# Editing a minibinder against ApaG

The target is the bacterial protein ApaG. The site considered here consists mostly of beta strands, together with neighbouring loops and a short helical stretch.

Target sequence: MSDITTAGIRIGATAYYLQEESDPDQPRHVFGYTIVIVNNGDEPAQLISRHWVIVDGNGAREEVQGPGVVGQTPRLKPGEAFKYQSFCPLRTTWGTMEGTYQMRRDDGSIFDVKIDRFYLRREQRVD

The starting design is a helical minibinder of 68 residues: MKNLSKLGKKYKKEFDELVSEWRKNGGIKNPFENAIYASKHRKLIKQAAKNEELFDLFAELMKEHDLI

Modelled complex:
């Protein structure tokens, strides 16, 4: 998991392995992740865009950029939070995700909020 | 997505519908709501895991729809 605050905006990230959605013998691994965005500052902020850097266990790097998150551009008043989940498919048993959200204040100013690196890992299980 | 097989063409429409609905609903917003989403779309995600072309297709559609 990761947890970092930039300009009053807290970004928490948690990842988990989706065993039923994966086929490890091929290999194809599906990881779920949950993002929690909390405005702990004293001004509103609107999420405008995202930029991901995804690195798999072989060091292969992919960047993903686009507007919003899950089709949304939430505006967070002080004390408000936004939570979403998504999937990240990998060919390796582990990888990392990190990046930034571009945020906007009501006066039109733009700033980046860091998403600190978190690990996507298939945990070895003993039932 | 250029030269899809018969299987890829069959599933592209279903994947397009899945990612569009996911986008409309803002993804999984709550761990307790995850079961509702999973019961509705889990079968298609499992199909993506079973086939290399479908796995790549689903990942590409997720990025095109801003879901990753």
């Amino acid at each position: 998991m990761s947890d970092i605050t930039t300009a009053g905006i807290r970004i928490g990230a948690t990842a988990y392995y989706l065993q039923e959605e994966s086929d490890p013998d091929q290999p194809r691994h599906v990881f779920g992740y949950t993002i929690v965005i909390v405005n702990n500052g004293d001004e509103p902020a609107q999420l405008i865009s995202r930029h991901w850097v995804i690195v798999d266990g072989n060091g292969a790097r992919e960047e993903v950029q686009g507007p919003g998150v899950v089709g949304q551009t939430p505006r967070l008043k002080p004390g408000e939070a936004f939570k979403y989940q998504s999937f990240c498919p990998l060919r390796t048993t582990w990888g990392t995700m990190e990046g930034t959200y571009q945020m906007r204040r009501d006066d039109g100013s733009i700033f980046d909020v860091k998403i600190d690196r978190f690990y996507l890992r298939r945990e070895q299980r003993v039932d | 997505m250029k030269n899809l097989s018969k299987l890829g063409k069959k599933y592209k429409k279903e994947f397009d519908e899945l990612v569009s609905e996911w986008r409309k609903n803002g993804g999984i917003k709550n761990p307790f709501e995850n079961a509702i989403y999973a019961s509705k779309h889990r079968k298609l995600i499992k199909q993506a895991a079973k086939n290399e072309e479908l796995f790549d297709l689903f990942a590409e559609l997720m990025k095109e729809h801003d879901l990753i």

All structures and outcomes here come from computational prediction, and none is measured. Each variant is made from, and compared with, the best design so far, called the reference.

## p.Asp56Trp

Q: Following p.Asp56Trp, how does binding compare with the reference?

A: It is predicted to be comparable. A large aromatic side chain replaces an acid in binder helix 3, but neither design can be placed reliably on ApaG, so contacts offer no explanation. Asp56 stays.

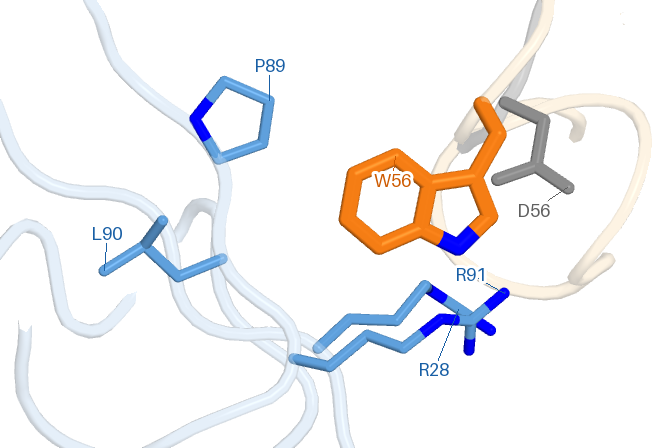
Close-up of p.Asp56Trp, with the old side chain gray, the new one orange, and target Arg28, Pro89, Leu90 and Arg91 blue. The close-ups each come from a single predicted structure, whose polar contacts are dashed; the text goes by what most predictions agree on, which may be fewer bonds.

## p.Asn3Lys

Q: Is the p.Asn3Lys variant predicted to bind more strongly?

A: No, it appears comparable in the model. The edit adds positive charge to a loop near the binder's amino terminus, and the binding arrangement remains uncertain. Asn3 stays.

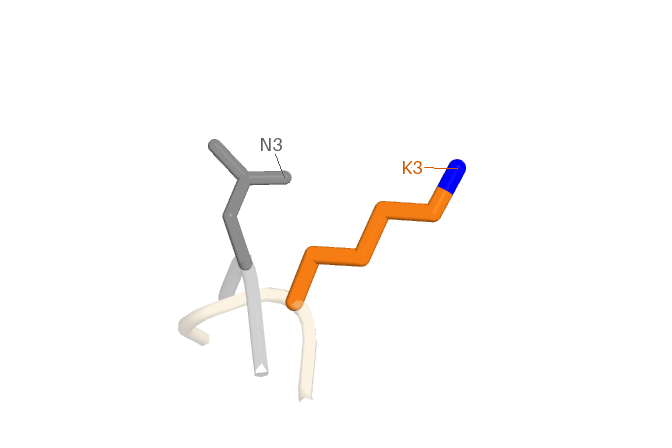
Close-up of p.Asn3Lys, with no target residue near enough to draw.

## p.Leu67Pro

Q: Does binding get worse or better with p.Leu67Pro?

A: Worse, the prediction suggests. Proline restricts the backbone and removes an amide hydrogen, which may not suit the binder's terminal loop, though neither design docks clearly enough to tell. Leu67 stays.

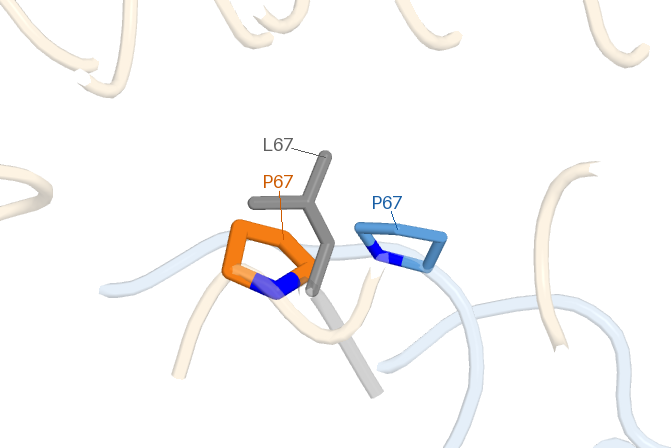
Close-up of binder edit p.Leu67Pro near the target's own Pro67, with the old binder laid onto the new pose.

## p.Phe55Leu

Q: Should I expect p.Phe55Leu to leave binding intact, or change it?

A: Expect a change for the worse. Leucine keeps this position in binder helix 3 hydrophobic but is smaller and lacks a ring. That may matter, although neither model gives dependable contacts. Phe55 stays.

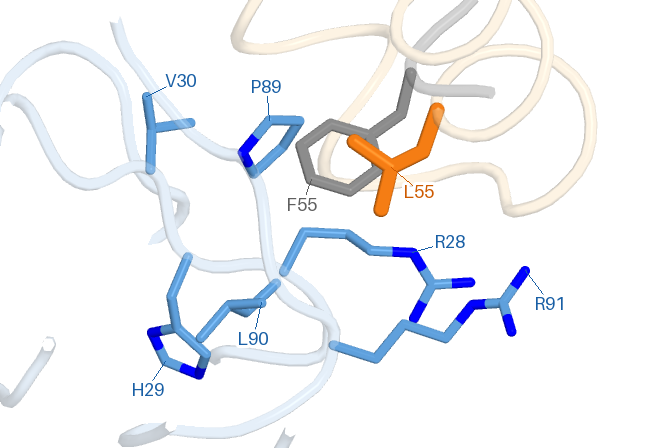
Close-up of p.Phe55Leu with target Arg28, Val30, Pro89 and Arg91.

## p.Phe55Met

Q: Following p.Phe55Met, how does the binder compare with the reference?

A: It is predicted to bind worse. Its placement is again uncertain, but since flexible methionine and branched leucine both fall short, hydrophobicity alone seems insufficient here. The starting design remains the reference.

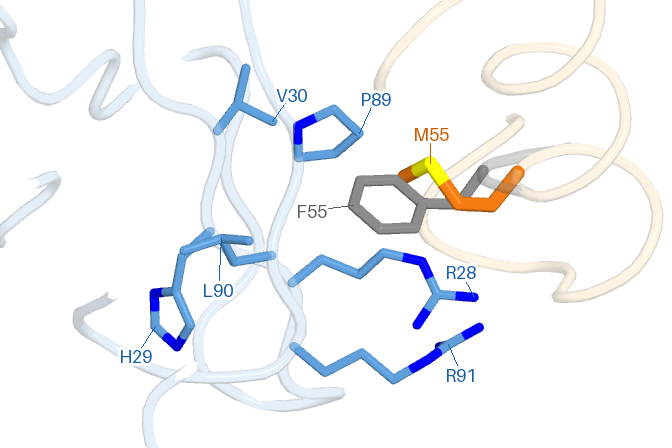
Close-up of p.Phe55Met with target Arg28, Val30, Pro89 and Arg91.

## p.Ala49Asn

Q: Is the p.Ala49Asn variant predicted to bind more strongly?

A: Yes, predicted binding is stronger, and the binder now has a well-defined position on ApaG. Asn49, in binder helix 2, hydrogen-bonds to the backbone of target Glu20 and Glu21 and rests against Glu21 and Ser22. Its own backbone hydrogen-bonds to target Arg28. An amide side chain can make polar contacts that alanine's methyl cannot, which plausibly anchors the helix. This variant becomes the reference.

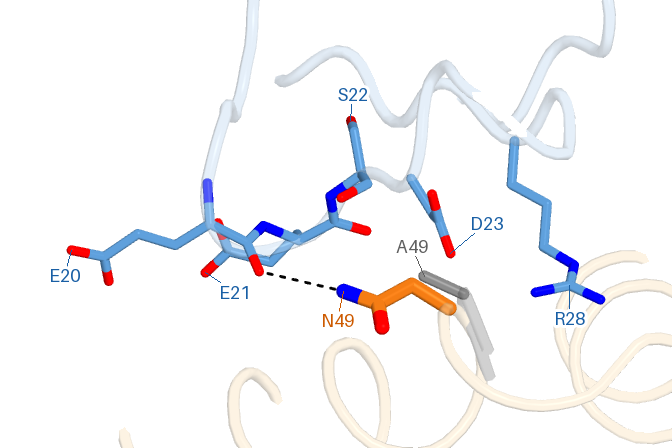
Close-up of p.Ala49Asn with target Glu20, Glu21, Ser22, Asp23 and Arg28.

## p.Ala48Asp

Q: Can you tell me whether binding gets worse or better with p.Ala48Asp?

A: Far worse, by prediction. Ala48 in binder helix 2 only grazes target Arg28, yet with aspartate the model no longer settles on a complex. So slight a contact does not explain this; perhaps a charged group disturbs the binder's own packing. Ala48 stays.

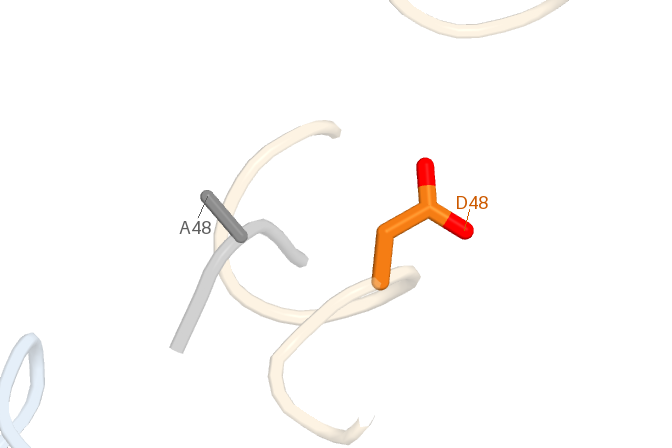
Close-up of p.Ala48Asp laid onto the earlier design's pose, with no target residue near enough to draw.

## p.Phe55Ala

Q: Should I expect p.Phe55Ala to preserve binding, or change it?

A: Expect a large change for the worse. In the reference, binder Phe55 lies against target Arg28, Pro89 and Arg91; with alanine, docking becomes uncertain. A broad aromatic face suits proline rings and arginine side chains, which could also explain the leucine and methionine results. Phe55 stays.

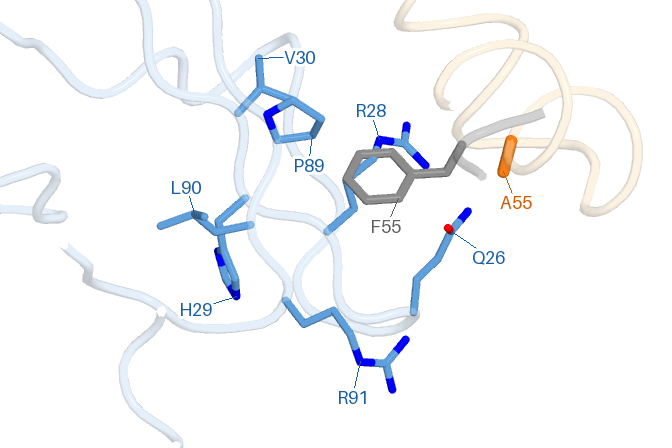
Close-up of p.Phe55Ala with target Arg28, Val30, Pro89 and Arg91.

## p.Ile45Val

Q: Following p.Ile45Val, how does binding compare with the reference?

A: It is computed to be weaker. Ile45 in binder helix 2 touches target Glu21, Val30 and Phe87. Valine, one carbon smaller, still meets Glu21 and Val30 but loses Phe87, so it probably fills this patch less well. Ile45 stays.

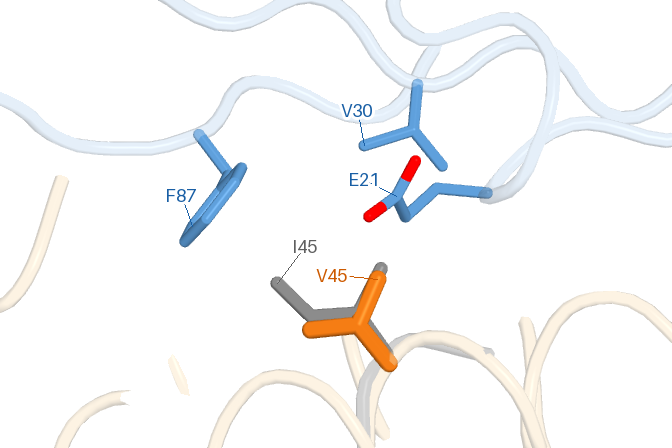
Close-up of p.Ile45Val with target Glu21, Val30 and Phe87.

## p.His41Leu

Q: Is the p.His41Leu variant predicted to bind more strongly?

A: Yes, the model favors it. His41 in binder helix 2 makes no consistent target contact, whereas leucine sits against target Phe87. A nonpolar side chain probably suits this aromatic neighbourhood better than polar histidine, though the direct contact need not be the whole reason. The edit joins p.Ala49Asn in the reference.

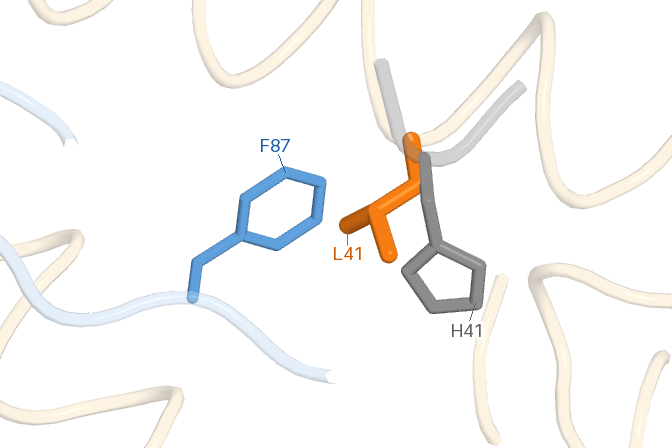
Close-up of p.His41Leu with target Phe87.

## p.Ile68Leu

Q: Does binding get worse or better with p.Ile68Leu?

A: Most likely neither, according to the prediction. The binder's last residue keeps its backbone hydrogen bond to target Arg50 and its contact with Cys88, while trading target Val64 for Tyr33 and Ile54. Binder Phe55 also gains contact with target Leu90. This hydrophobic patch seems to accept either shape. The reference keeps Ile68.

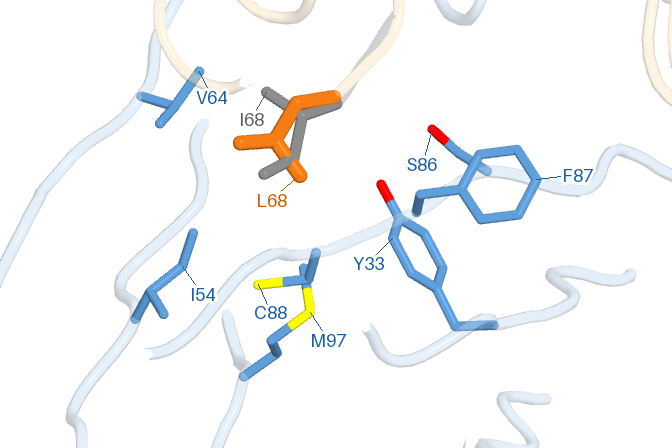
Close-up of p.Ile68Leu with target Tyr33, Ile54, Val64 and Cys88.

## p.Asp66Lys

Q: Should I expect p.Asp66Lys to leave binding intact, or change it?

A: Expect much weaker binding. Asp66, in the binder's terminal loop, forms a salt bridge with target Arg50, touches target Pro67 and shares a backbone hydrogen bond with target Val70. The lysine variant has no reliable placement, probably because reversing the charge turns attraction to Arg50 into repulsion. Asp66 stays.

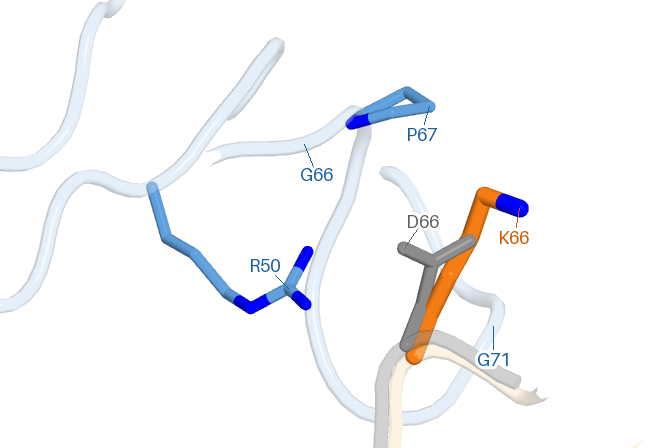
Close-up of p.Asp66Lys with target Arg50, Gly66, Pro67 and Gly71.

## p.Glu33Asp

Q: Following p.Glu33Asp, how does the binder compare with the reference?

A: It is predicted to bind comparably. The edit shortens a side chain in binder helix 2 while keeping its charge. Neither acid engages the target consistently, which fits the lack of effect. Glu33 stays.

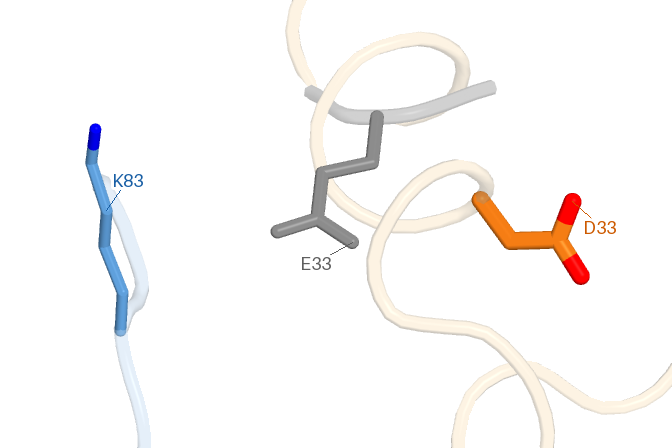
Close-up of p.Glu33Asp with target Lys83.

## p.Lys63His

Q: Is the p.Lys63His variant predicted to bind more strongly?

A: No, it is predicted to bind far more weakly. Lys63 in binder helix 3 lies along target Glu62 and Val64 and forms a salt bridge with Glu62. With histidine, the complex becomes poorly defined. Being shorter and mostly uncharged at neutral pH, histidine presumably cannot sustain that pairing. Lys63 stays.

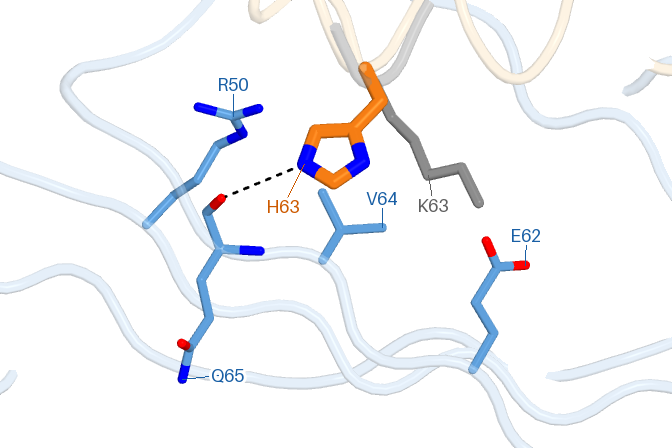
Close-up of p.Lys63His with target Arg50, Glu62, Val64 and Gln65.

## p.Ile45Leu

Q: Can you tell me whether binding gets worse or better with p.Ile45Leu?

A: Worse, in the model. Leucine still touches target Glu21, Val30 and Phe87. Elsewhere, binder Phe58 gains contact with target Phe87, while binder Lys46 stops resting against target Glu20. These shifts do not clearly explain the loss, but together with the valine result they suggest that isoleucine's shape matters as well as its size. Ile45 stays.

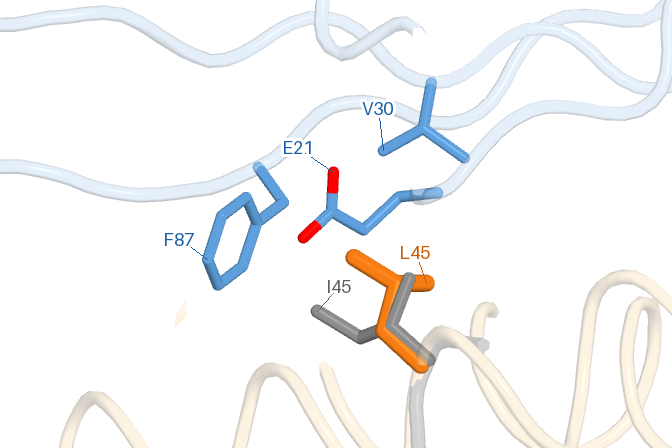
Close-up of p.Ile45Leu with target Glu21, Val30 and Phe87.

## p.Leu41Phe

Q: Should I expect p.Leu41Phe to preserve binding, or change it?

A: Expect it to stay about the same. Phenylalanine lacks leucine's steady contact with target Phe87, and binder Asn49 loses its hydrogen bond to the target Glu20 backbone. Meanwhile, binder Pro31, Glu33 and Phe55 gain contacts with target Val70, Gln85 and Leu90, respectively. The gains may offset the losses. Leu41 stays.

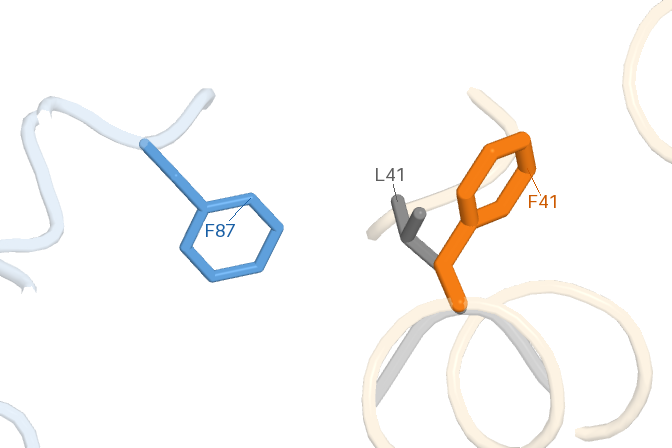
Close-up of p.Leu41Phe with target Phe87.

## p.Asn49Lys

Q: Following p.Asn49Lys, how does binding compare with the reference?

A: It is predicted to be far better. In the reference, binder Asn49 hydrogen-bonds to the backbone of target Glu20, Glu21 and Ser22. Of these bonds, lysine keeps only that to Glu20, while preserving the packing against target Glu21, Ser22 and Asp23 and the backbone bond to Arg28.

Contacts alone therefore do not explain the gain. A plausible reason is that lysine's positive charge complements this acidic stretch, even without a defined salt bridge. The edit is carried forward.

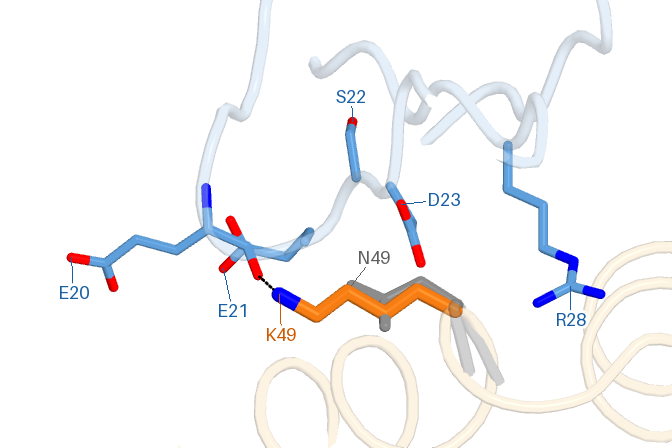
Close-up of p.Asn49Lys with target Glu20, Glu21, Ser22, Asp23 and Arg28.

## p.His41Leu/p.Ala49Lys

The best design overall differs from the start by p.His41Leu/p.Ala49Lys. It is predicted to bind far better than the start, with a confidently modelled interface.

Final sequence: MKNLSKLGKKYKKEFDELVSEWRKNGGIKNPFENAIYASKLRKLIKQAKKNEELFDLFAELMKEHDLI

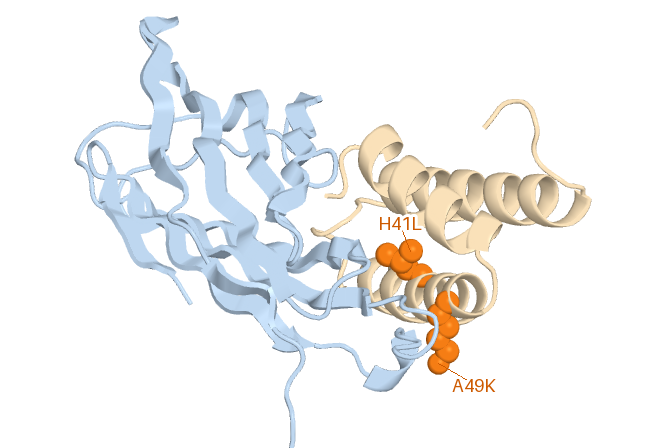
The whole final complex, with ApaG pale blue, the binder pale orange and the side chains of p.His41Leu/p.Ala49Lys as orange spheres.

## What ApaG wants from a binder

On binder helix 2, the predictions favor positive charge facing the target's acidic Glu20 to Asp23 stretch: lysine at 49, accompanied by the untested Lys46, which pairs with Glu20. They also favor isoleucine at 45 against target Val30 and Phe87, and a nonpolar leucine or phenylalanine at 41.

On helix 3, they favor phenylalanine at 55 against target Arg28, Val30, Pro89 and Arg91, and lysine at 63 opposite target Glu62. Binder Glu52 and Asp56 form salt bridges with target Arg91, and binder Ile28, Phe58 and Met62 add packing, though no variant establishes how much these contribute.

In the terminal loop, they favor aspartate at 66 for target Arg50, leucine at 67 beside target Val70, and isoleucine or leucine at 68.

The predictions argue against reversing the charge at binder position 66, putting histidine at 63 or aspartate at 48, removing the ring at 55, exchanging Ile45 for valine or leucine, and placing proline at 67.